# Mutating a minibinder against a bacterial mRNA interferase

The target was a bacterial mRNA interferase.

Target sequence: MKYGEIWQINFDPTIGDEIKKTRPAVIISRDGLSGLRIRLVVPITGWKPNFDRLSWIIQLSPTSTNGLSKLSAANPLQTRSVSTARFVDRVGVLEGDKLEEVILALGILIQHP

Starting binder sequence: ESELERLLRLFNLVNEIFETAQEPPSPERARRMADLTRQAMALFREVSPASKAIVKRLVEEMEGAVDSPAFARFHRRVMAAQ

Predicted structure:
């Protein structure tokens, strides 16, 4: 589970008999945080046309490297800290230029004056 | 809980309000909007002045990106709070 990898992540605990919302997400926390069982991730969803008007959402085209199956969106507003116990399957690796866009978008969102 | 964790939780709530506000009107949507707004405003009171400014800026940009009376009401609520 390394910086820039895309994983299927279980974001919701089981309620009753059902596991809800396993979603792909990209790891944006740096490697080398020794002993941490937590990763900072940005969930990835399907692309919607109105996302063009939202300056923080990053469009991700599917590639063999990133393992996405369709045109997708990384939305930094959904950034979460998750336990490594929630990580299910590795999907791929986000390309460096797109990863930088995601990081920049999050930085702008949390940027202090 | 750290300030960053509070801000990220508030970002999640605001995003969910934005998405919910774009659904067709219904009693279920109205209840969800009310519940999400209560949670968002409670957390908004707890975050730092810097975090409040960030969220106000975000909500202003969202308001400019949609034509939704439900989101407009939330936007007004956020701008009126300190």
């Amino acid at each position: 589970m390394k910086y820039g990898e895309i994983w299927q992540i279980n974001f919701d605990p089981t309620i009753g008999d059902e596991i809800k919302k396993t979603r792909p997400a990209v790891i944006i926390s740096r490697d080398g945080l020794s002993g941490l069982r937590i990763r900072l991730v940005v969930p990835i969803t399907g692309w919607k046309p109105n996302f063009d008007r939202l300056s923080w959402i990053i469009q991700l085209s599917p590639t063999s490297t990133n393992g996405l199956s369709k045109l997708s969106a990384a939305n930094p507003l959904q950034t979460r800290s998750v336990s490594t116990a929630r990580f299910v399957d590795r999907v791929g690796v986000l390309e460096g230029d797109k990863l930088e866009e995601v990081i920049l978008a999050l930085g702008i969102l949390i940027q202090h004056p | 809980e750290s300030e960053l964790e509070r801000l990220l939780r508030l970002f999640n709530l605001v995003n969910e309000i934005f998405e919910t506000a774009q659904e067709p009107p219904s009693p279920e949507r109205a209840r969800r909007m009310a519940d999400l707004t209560r949670q968002a405003m409670a957390l908004f009171r707890e975050v730092s002045p810097a975090s409040k400014a960030i969220v106000k800026r975000l909500v202003e940009e969202m308001e400019g990106a949609v034509d939704s009376p439900a989101f407009a009401r939330f936007h007004r609520r956020v701008m009126a709070a300190q």

All structures were computed rather than measured, as was every judgment of whether a mutation strengthened, weakened or preserved binding.

## Round 1: E61D

The E61D variant was predicted to associate with the target more readily than the starting design. In the binder's helix 3, E61 had formed a hydrogen bond with target S55 and rested against target W56, both loop residues. Aspartate has the same charge but is one methylene shorter, and D61 made no lasting contact. Binder R57 also lost its hydrogen bond to the backbone of target Q111. These losses did not explain the improvement, but E61D was carried forward.

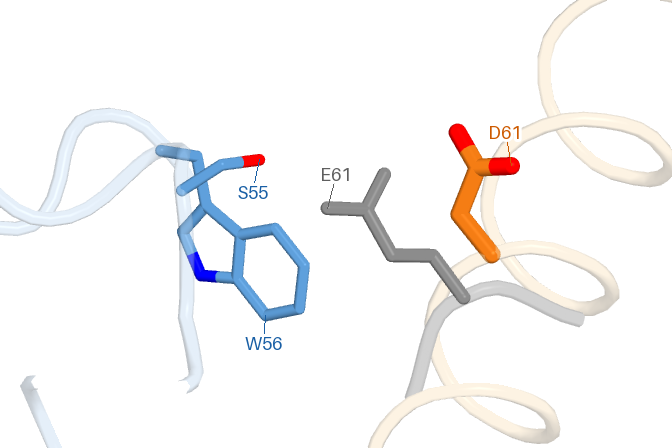
E61D beside target S55 and W56, with the old side chain in gray, the new one in orange and the target's residues in blue. The close-ups each come from a single predicted structure, whose polar contacts are dashed; some don't hold up in repeat predictions, and the text doesn't count them.

## Round 2: S51R

S51R was flagged for a large predicted gain in affinity over the best design so far. The serine, in helix 3, had no regular partner on the target, whereas the much longer arginine just reached target I110 and Q111.

Contacts also shifted elsewhere. Binder L4 settled against target I110, binder N15 met target Q78, and binder Q22 gained a hydrogen bond to target N50. Binder L8 eased away from target T79, as did binder F11 and I54 from target I110. Since the arginine itself touched so lightly, the benefit may have come from this wider reseating. S51R was kept alongside E61D.

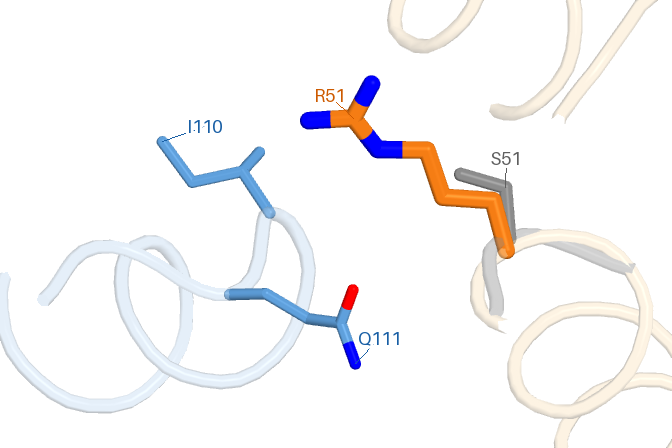
S51R near target I110 and Q111, with the old binder superimposed on the new pose.

## Round 3: L58V

For the L58V variant, the predicted strength of binding stayed about the same. L58, in helix 3, had lain against the hydrophobic side chains of target W56, L77 and L109. The smaller valine held the first two and let go of the third. Binder I54 picked up target L109 and binder L8 regained target T79, which may have made up the difference. The mutation was not adopted in this round.

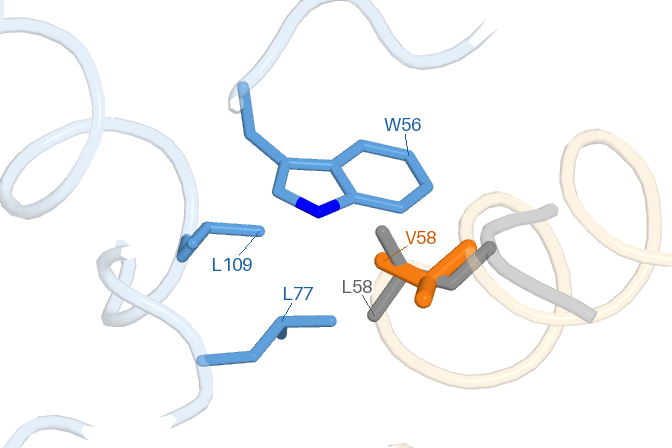
L58V with target W56, L77 and L109.

## Round 4: L8Y and A65T

The binder was altered by L8Y and A65T, and its modelled grip was much looser than that of the best design so far. L8, in helix 1, had grazed target L77, T79, L106 and I110. A65, in helix 3, had nestled against target R53 and L54 while its backbone formed a hydrogen bond with target N50.

The variant could not be placed reliably on the target, so its contacts were unknown. Both mutations added bulk, making crowding plausible, but neither could be blamed alone. Both were dropped.

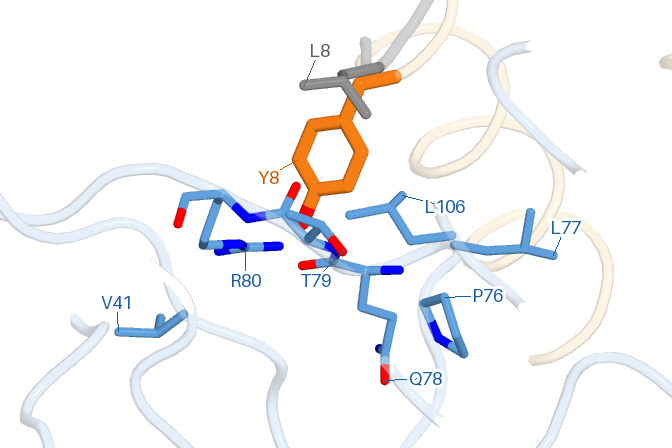
L8Y overlaid on the earlier design's pose, among target residues including L77, T79 and L106.

## Round 5: D61L

After D61L, the binder showed a predicted loss in affinity relative to the best design so far. In that design, D61 in helix 3 had come to lean on target W56, and leucine did the same, so the contacts offered no explanation. A hydrophobic residue might seem a natural partner for tryptophan, but this position, also close to target S55, may prefer a polar tip. Aspartate was retained.

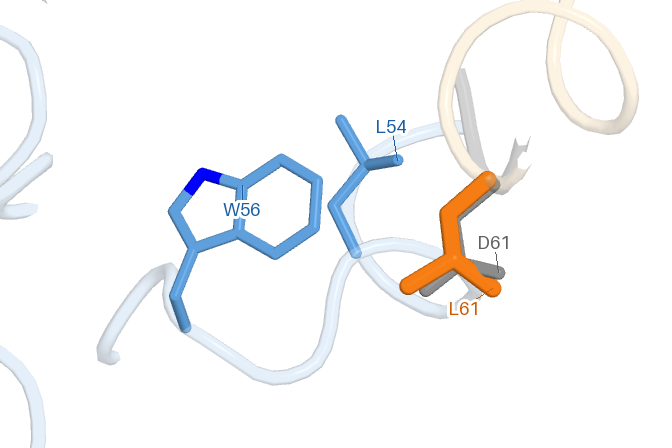
D61L next to target L54 and W56.

## Round 6: F11L and I54T

The variant carrying F11L and I54T was expected to associate less readily than the best design so far. F11, in helix 1, had spanned target L77 and L109, while leucine reached only L77. In helix 3, I54 had rested on target Q111, and threonine instead formed a hydrogen bond with it and touched target L109.

Binder L8 gained contact with target T79, and the backbone of binder A50 bonded to target Q111. Binder N15 lost target Q78, and binder A65 lost target R53. Removing the aromatic ring may have cost more than the new bonds returned, though this round did not separate the two mutations. The pair was set aside.

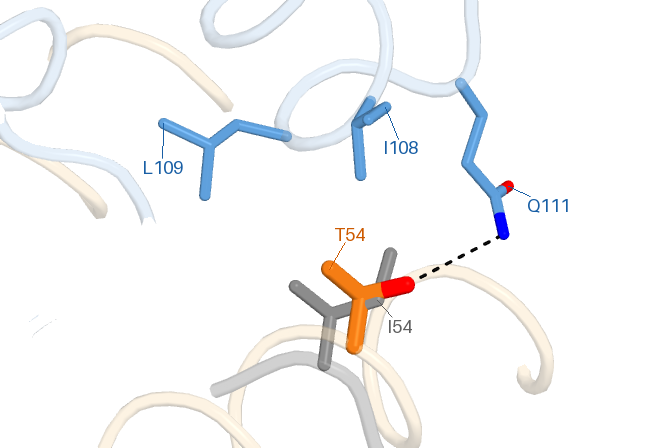
I54T with target I108, L109 and Q111.

## Round 7: L8A

L8A drew a flag for a large loss in computed affinity. The leucine in helix 1 had only skimmed target L77, T79, L106 and I110, yet with alanine there was no dependable model of the complex. Leucine may have filled space and covered hydrophobic surface that a lone methyl group could not. Light contact was evidently a poor guide to importance, and the best design so far kept L8.

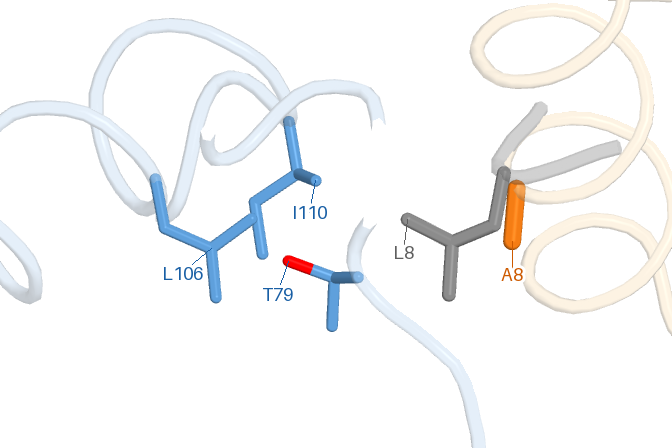
L8A near target T79, L106 and I110.

## Round 8: N12V

With N12V, the modelled strength of binding shrank relative to the best design so far. N12, in helix 1, had made hydrogen bonds to the backbone of target L77 and T79, shared a backbone-to-backbone bond with L77, and lain against target Q78. Valine merely brushed those residues and target R80. An exposed loop backbone offers polar groups that an amide can pair with and a hydrocarbon cannot, which probably explained the decline. N12 stayed.

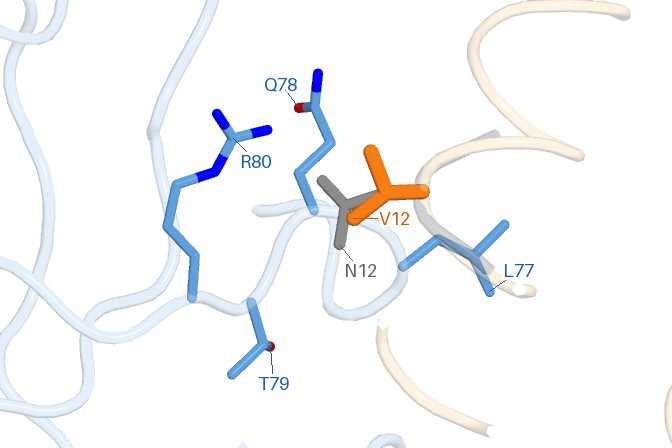
N12V alongside target L77, Q78, T79 and R80.

## Round 9: I54T and L58V

I54T and L58V were made together, and the binder's predicted grip tightened beyond that of the best design so far. These positions lie one turn apart on helix 3. Valine at 58 kept target W56 and L77 but gave up target L109. Threonine at 54 took up L109 and replaced isoleucine's packing against target Q111 with a hydrogen bond.

With both a methyl and a hydroxyl group, threonine suits a spot between a leucine and a glutamine. L58V alone had been roughly neutral, suggesting that I54T supplied the benefit, by itself or together with the valine. That also made F11L the likelier liability in round 6. Both I54T and L58V were carried forward.

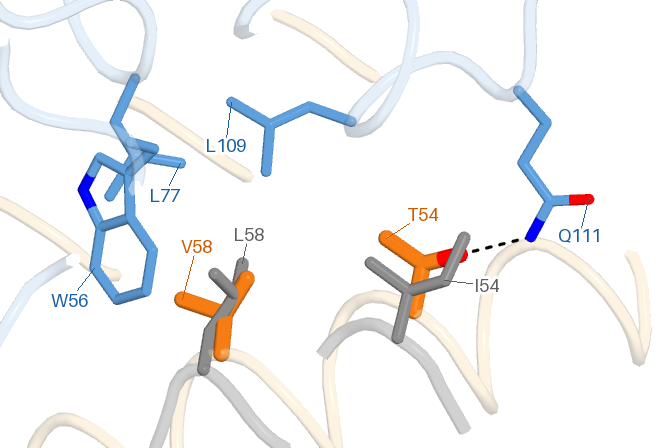
I54T and L58V facing target W56, L77, L109 and Q111.

## Round 10: L8F

Following L8F, computed affinity fell far below that of the best design so far. L8 in helix 1 had made only glancing contact with target L77 and T79, whereas phenylalanine pressed against target T79, L106 and I110. The fuller contact did not account for the result, although a rigid ring may have been hard to accommodate. Together with L8A and, less directly, the pair containing L8Y, this suggested a narrow size preference. Leucine was kept.

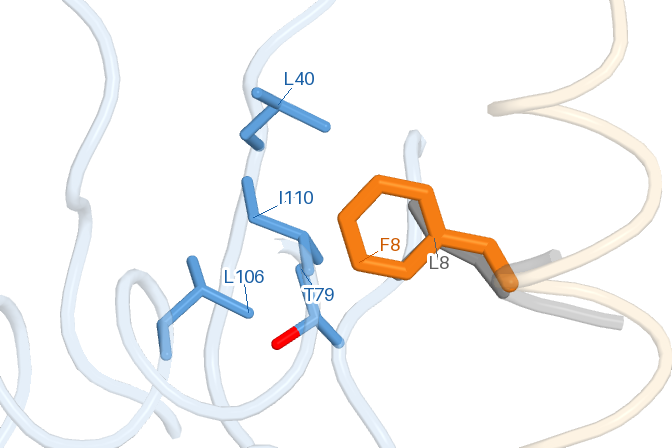
L8F among target L40, T79, L106 and I110.

## Round 11: D61E

The D61E variant was modelled as associating more readily than the best design so far. Aspartate had only leaned on target W56. Glutamate preserved that contact and reached from helix 3 to form hydrogen bonds with both the side chain and the backbone of target S55. Binder A50 also met target P113, and binder R51 met target H112.

This mutation reversed round 1, yet each step was favored in its own setting. Positions 51, 54 and 58 had changed in between, perhaps seating the helix so that the longer side chain became useful. D61E was carried forward.

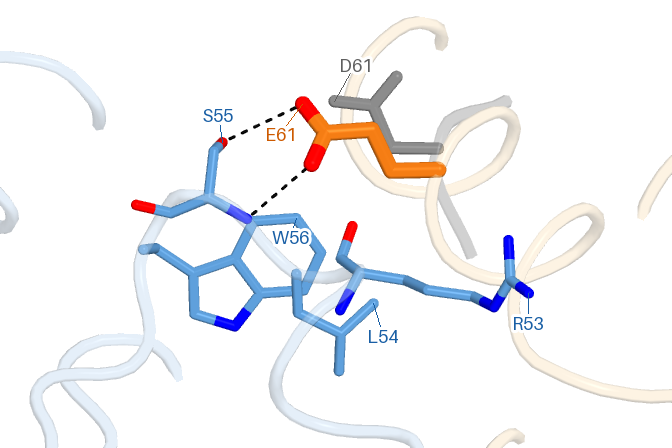
D61E beside target R53, L54, S55 and W56.

## Round 12: F11L and Q22H

The pair F11L and Q22H, both in helix 1, was flagged for a predicted affinity loss against the best design so far. Leucine at 11 again held target L77 but not L109, while histidine at 22 preserved glutamine's hydrogen bond to target N50. Binder N12 gained a bond to the backbone of target L77, but binder A50 and R51 parted from target P113 and H112. F11L, now in a second unfavorable pair, was the stronger suspect, though it was not tested alone. Neither mutation was kept.

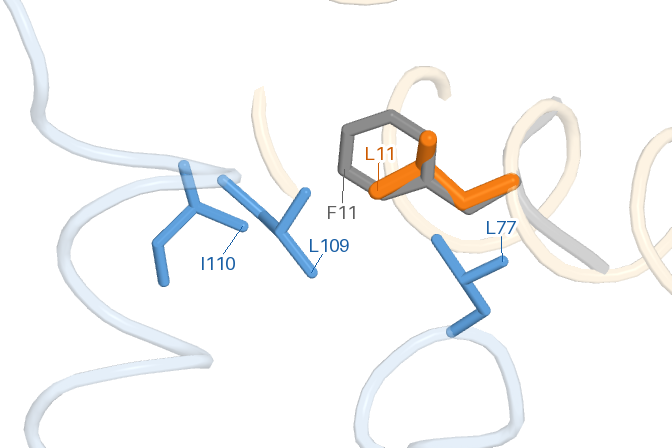
F11L with target L77, L109 and I110.

## Round 13: F11Y and V58L

For the variant with F11Y and V58L, the expected strength of binding shrank sharply. In the best design so far, F11 in helix 1 and V58 in helix 3 converged on target L77, with F11 also touching target L109 and V58 target W56. The variant yielded no trustworthy bound arrangement.

Leucine at 58 had been tolerated earlier, so one possibility was that tyrosine's hydroxyl fitted poorly in this hydrophobic patch. Another was that the two enlarged side chains crowded it together. Both mutations were discarded.

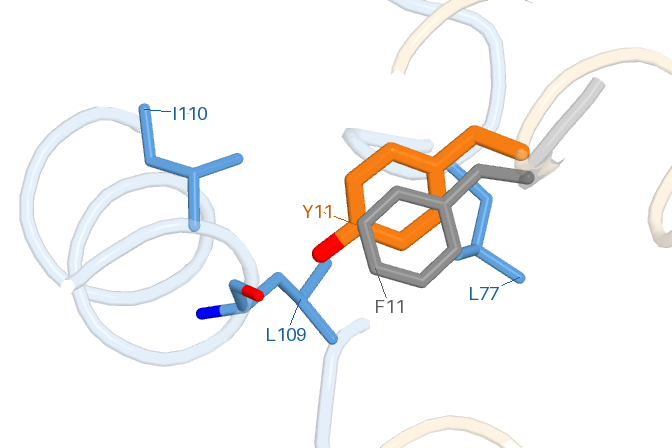
F11Y superimposed on the earlier design's pose, near target L77, L109 and I110.

## Round 14: N12M and T54L

The binder received N12M and T54L, which greatly loosened its predicted grip. In helix 1, methionine kept asparagine's contact with target Q78 but lost the hydrogen bond to the backbone of target T79. In helix 3, leucine lay against target Q111, whereas threonine had lain against target L109. Binder A50 and R51 also lost target P113 and H112.

The missing hydrogen bond echoed N12V, but either mutation could have contributed. The best design so far was unchanged.

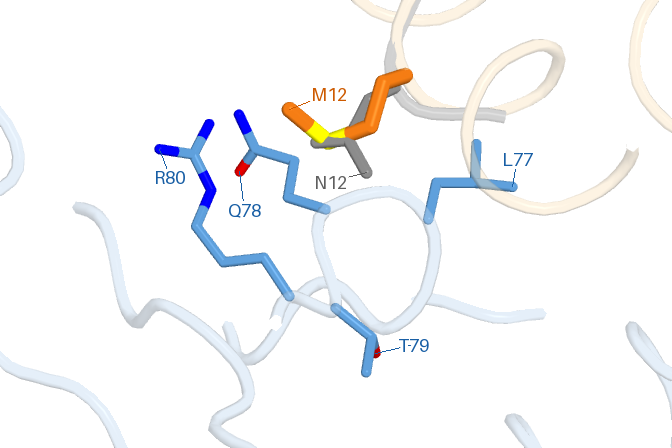
N12M next to target L77, Q78, T79 and R80.

## Round 15: F11P

After F11P, the binder showed a large loss in modelled affinity relative to the best design so far. Phenylalanine had sat against target L77 and L109, while proline scarcely reached them or target I110. Binder L4 moved from target I110 to L40, and binder N12 traded contact with target Q78 for a bond to the backbone of target L77. Binder E19 bonded to target Q78, and binder A50 left target P113.

Proline lacks the backbone NH that a helix relies on, so it may have distorted helix 1 as well as removing the aromatic surface. It was not kept.

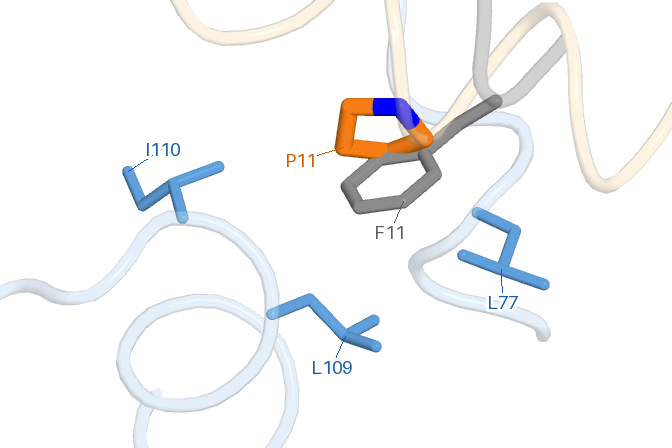
F11P facing target L77, L109 and I110.

## Round 16: F11M

The F11M variant was predicted to associate far less readily than the best design so far. From helix 1, methionine touched target L77 and L109 just as phenylalanine had. Binder N12 and T54 even gained hydrogen bonds, to the backbone of target L77 and to target Q111 respectively, although binder A50 and R51 lost target P113 and H112.

These exchanges did not readily explain so large a drop. A flat, rigid ring may have fitted between the target's leucines better than a flexible chain. F11 remained.

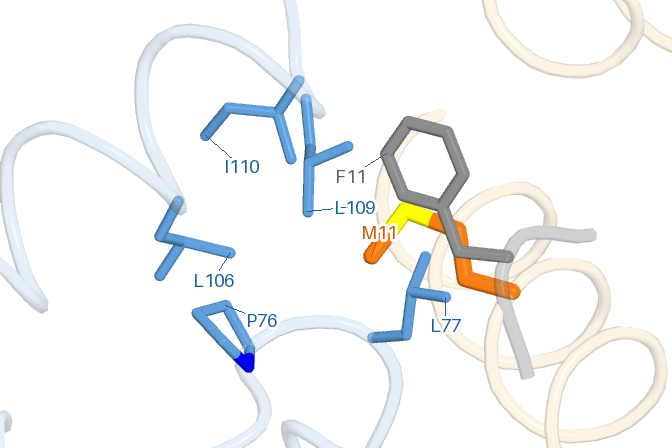
F11M among target P76, L77, L106, L109 and I110.

## Round 17: V58A

V58A was flagged for a steep predicted loss in affinity against the best design so far. Valine in helix 3 had bridged target W56 and L77, whereas alanine reached only W56. Binder R51 also lost target H112. Leucine and valine had both reached target L77 and fared similarly, so alanine was probably too small to fill this hydrophobic space. Valine was retained.

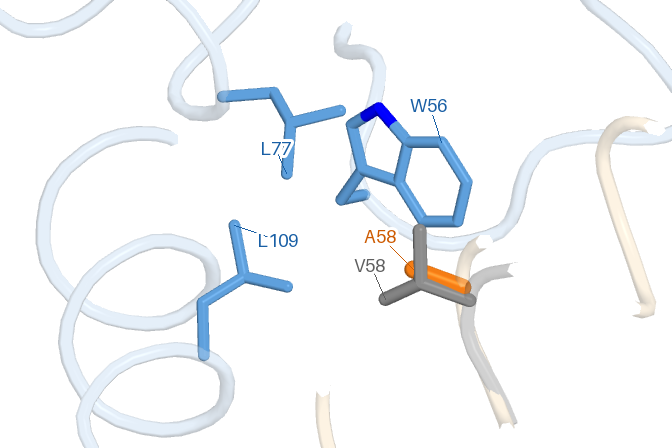
V58A with target W56, L77 and L109.

## The resulting design

The best design overall came from round 11 and was predicted to bind far better than the start, with a confidently modelled interface. It carried S51R, I54T and L58V, position 61 having returned to glutamate.

Final binder sequence: ESELERLLRLFNLVNEIFETAQEPPSPERARRMADLTRQAMALFREVSPARKATVKRVVEEMEGAVDSPAFARFHRRVMAAQ

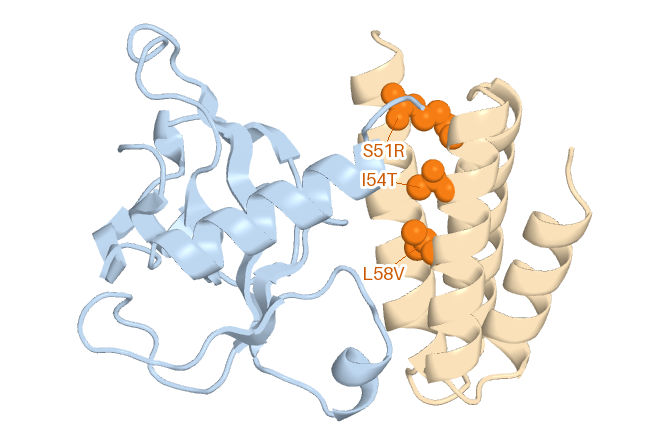
The whole final complex, with the target in pale blue, the binder in pale orange and the side chains changed by S51R, I54T and L58V as orange spheres.

## What this target wants from a binder

The predictions favored closely fitted hydrophobic side chains from binder helices 1 and 3 over target W56, L77, L109 and I110. Binder position 11 did best with phenylalanine and position 8 with leucine, while position 58 needed enough reach to span target W56 and L77, as valine and leucine had. Binder L4, L7, F18, M62 and A65 added packing, though none was varied alone.

Around this patch, the predictions favored polar residues able to bond with the target's loops. Binder N12 engaged the backbone of target T79, and binder R51, whose introduction gave the largest predicted gain, ended up bonded to the backbone of target I110 and Q111. Threonine suited position 54, beside target L109, when paired with V58. Position 61 preferred an acidic residue, with glutamate reaching target S55 in the final setting. Binder N15 and Q22 supplied further hydrogen bonds to target N75 and N50.

The predictions argued against alanine or an aromatic ring at binder position 8, replacing the phenylalanine at 11, hydrophobic residues at 12 or 61, and alanine at 58.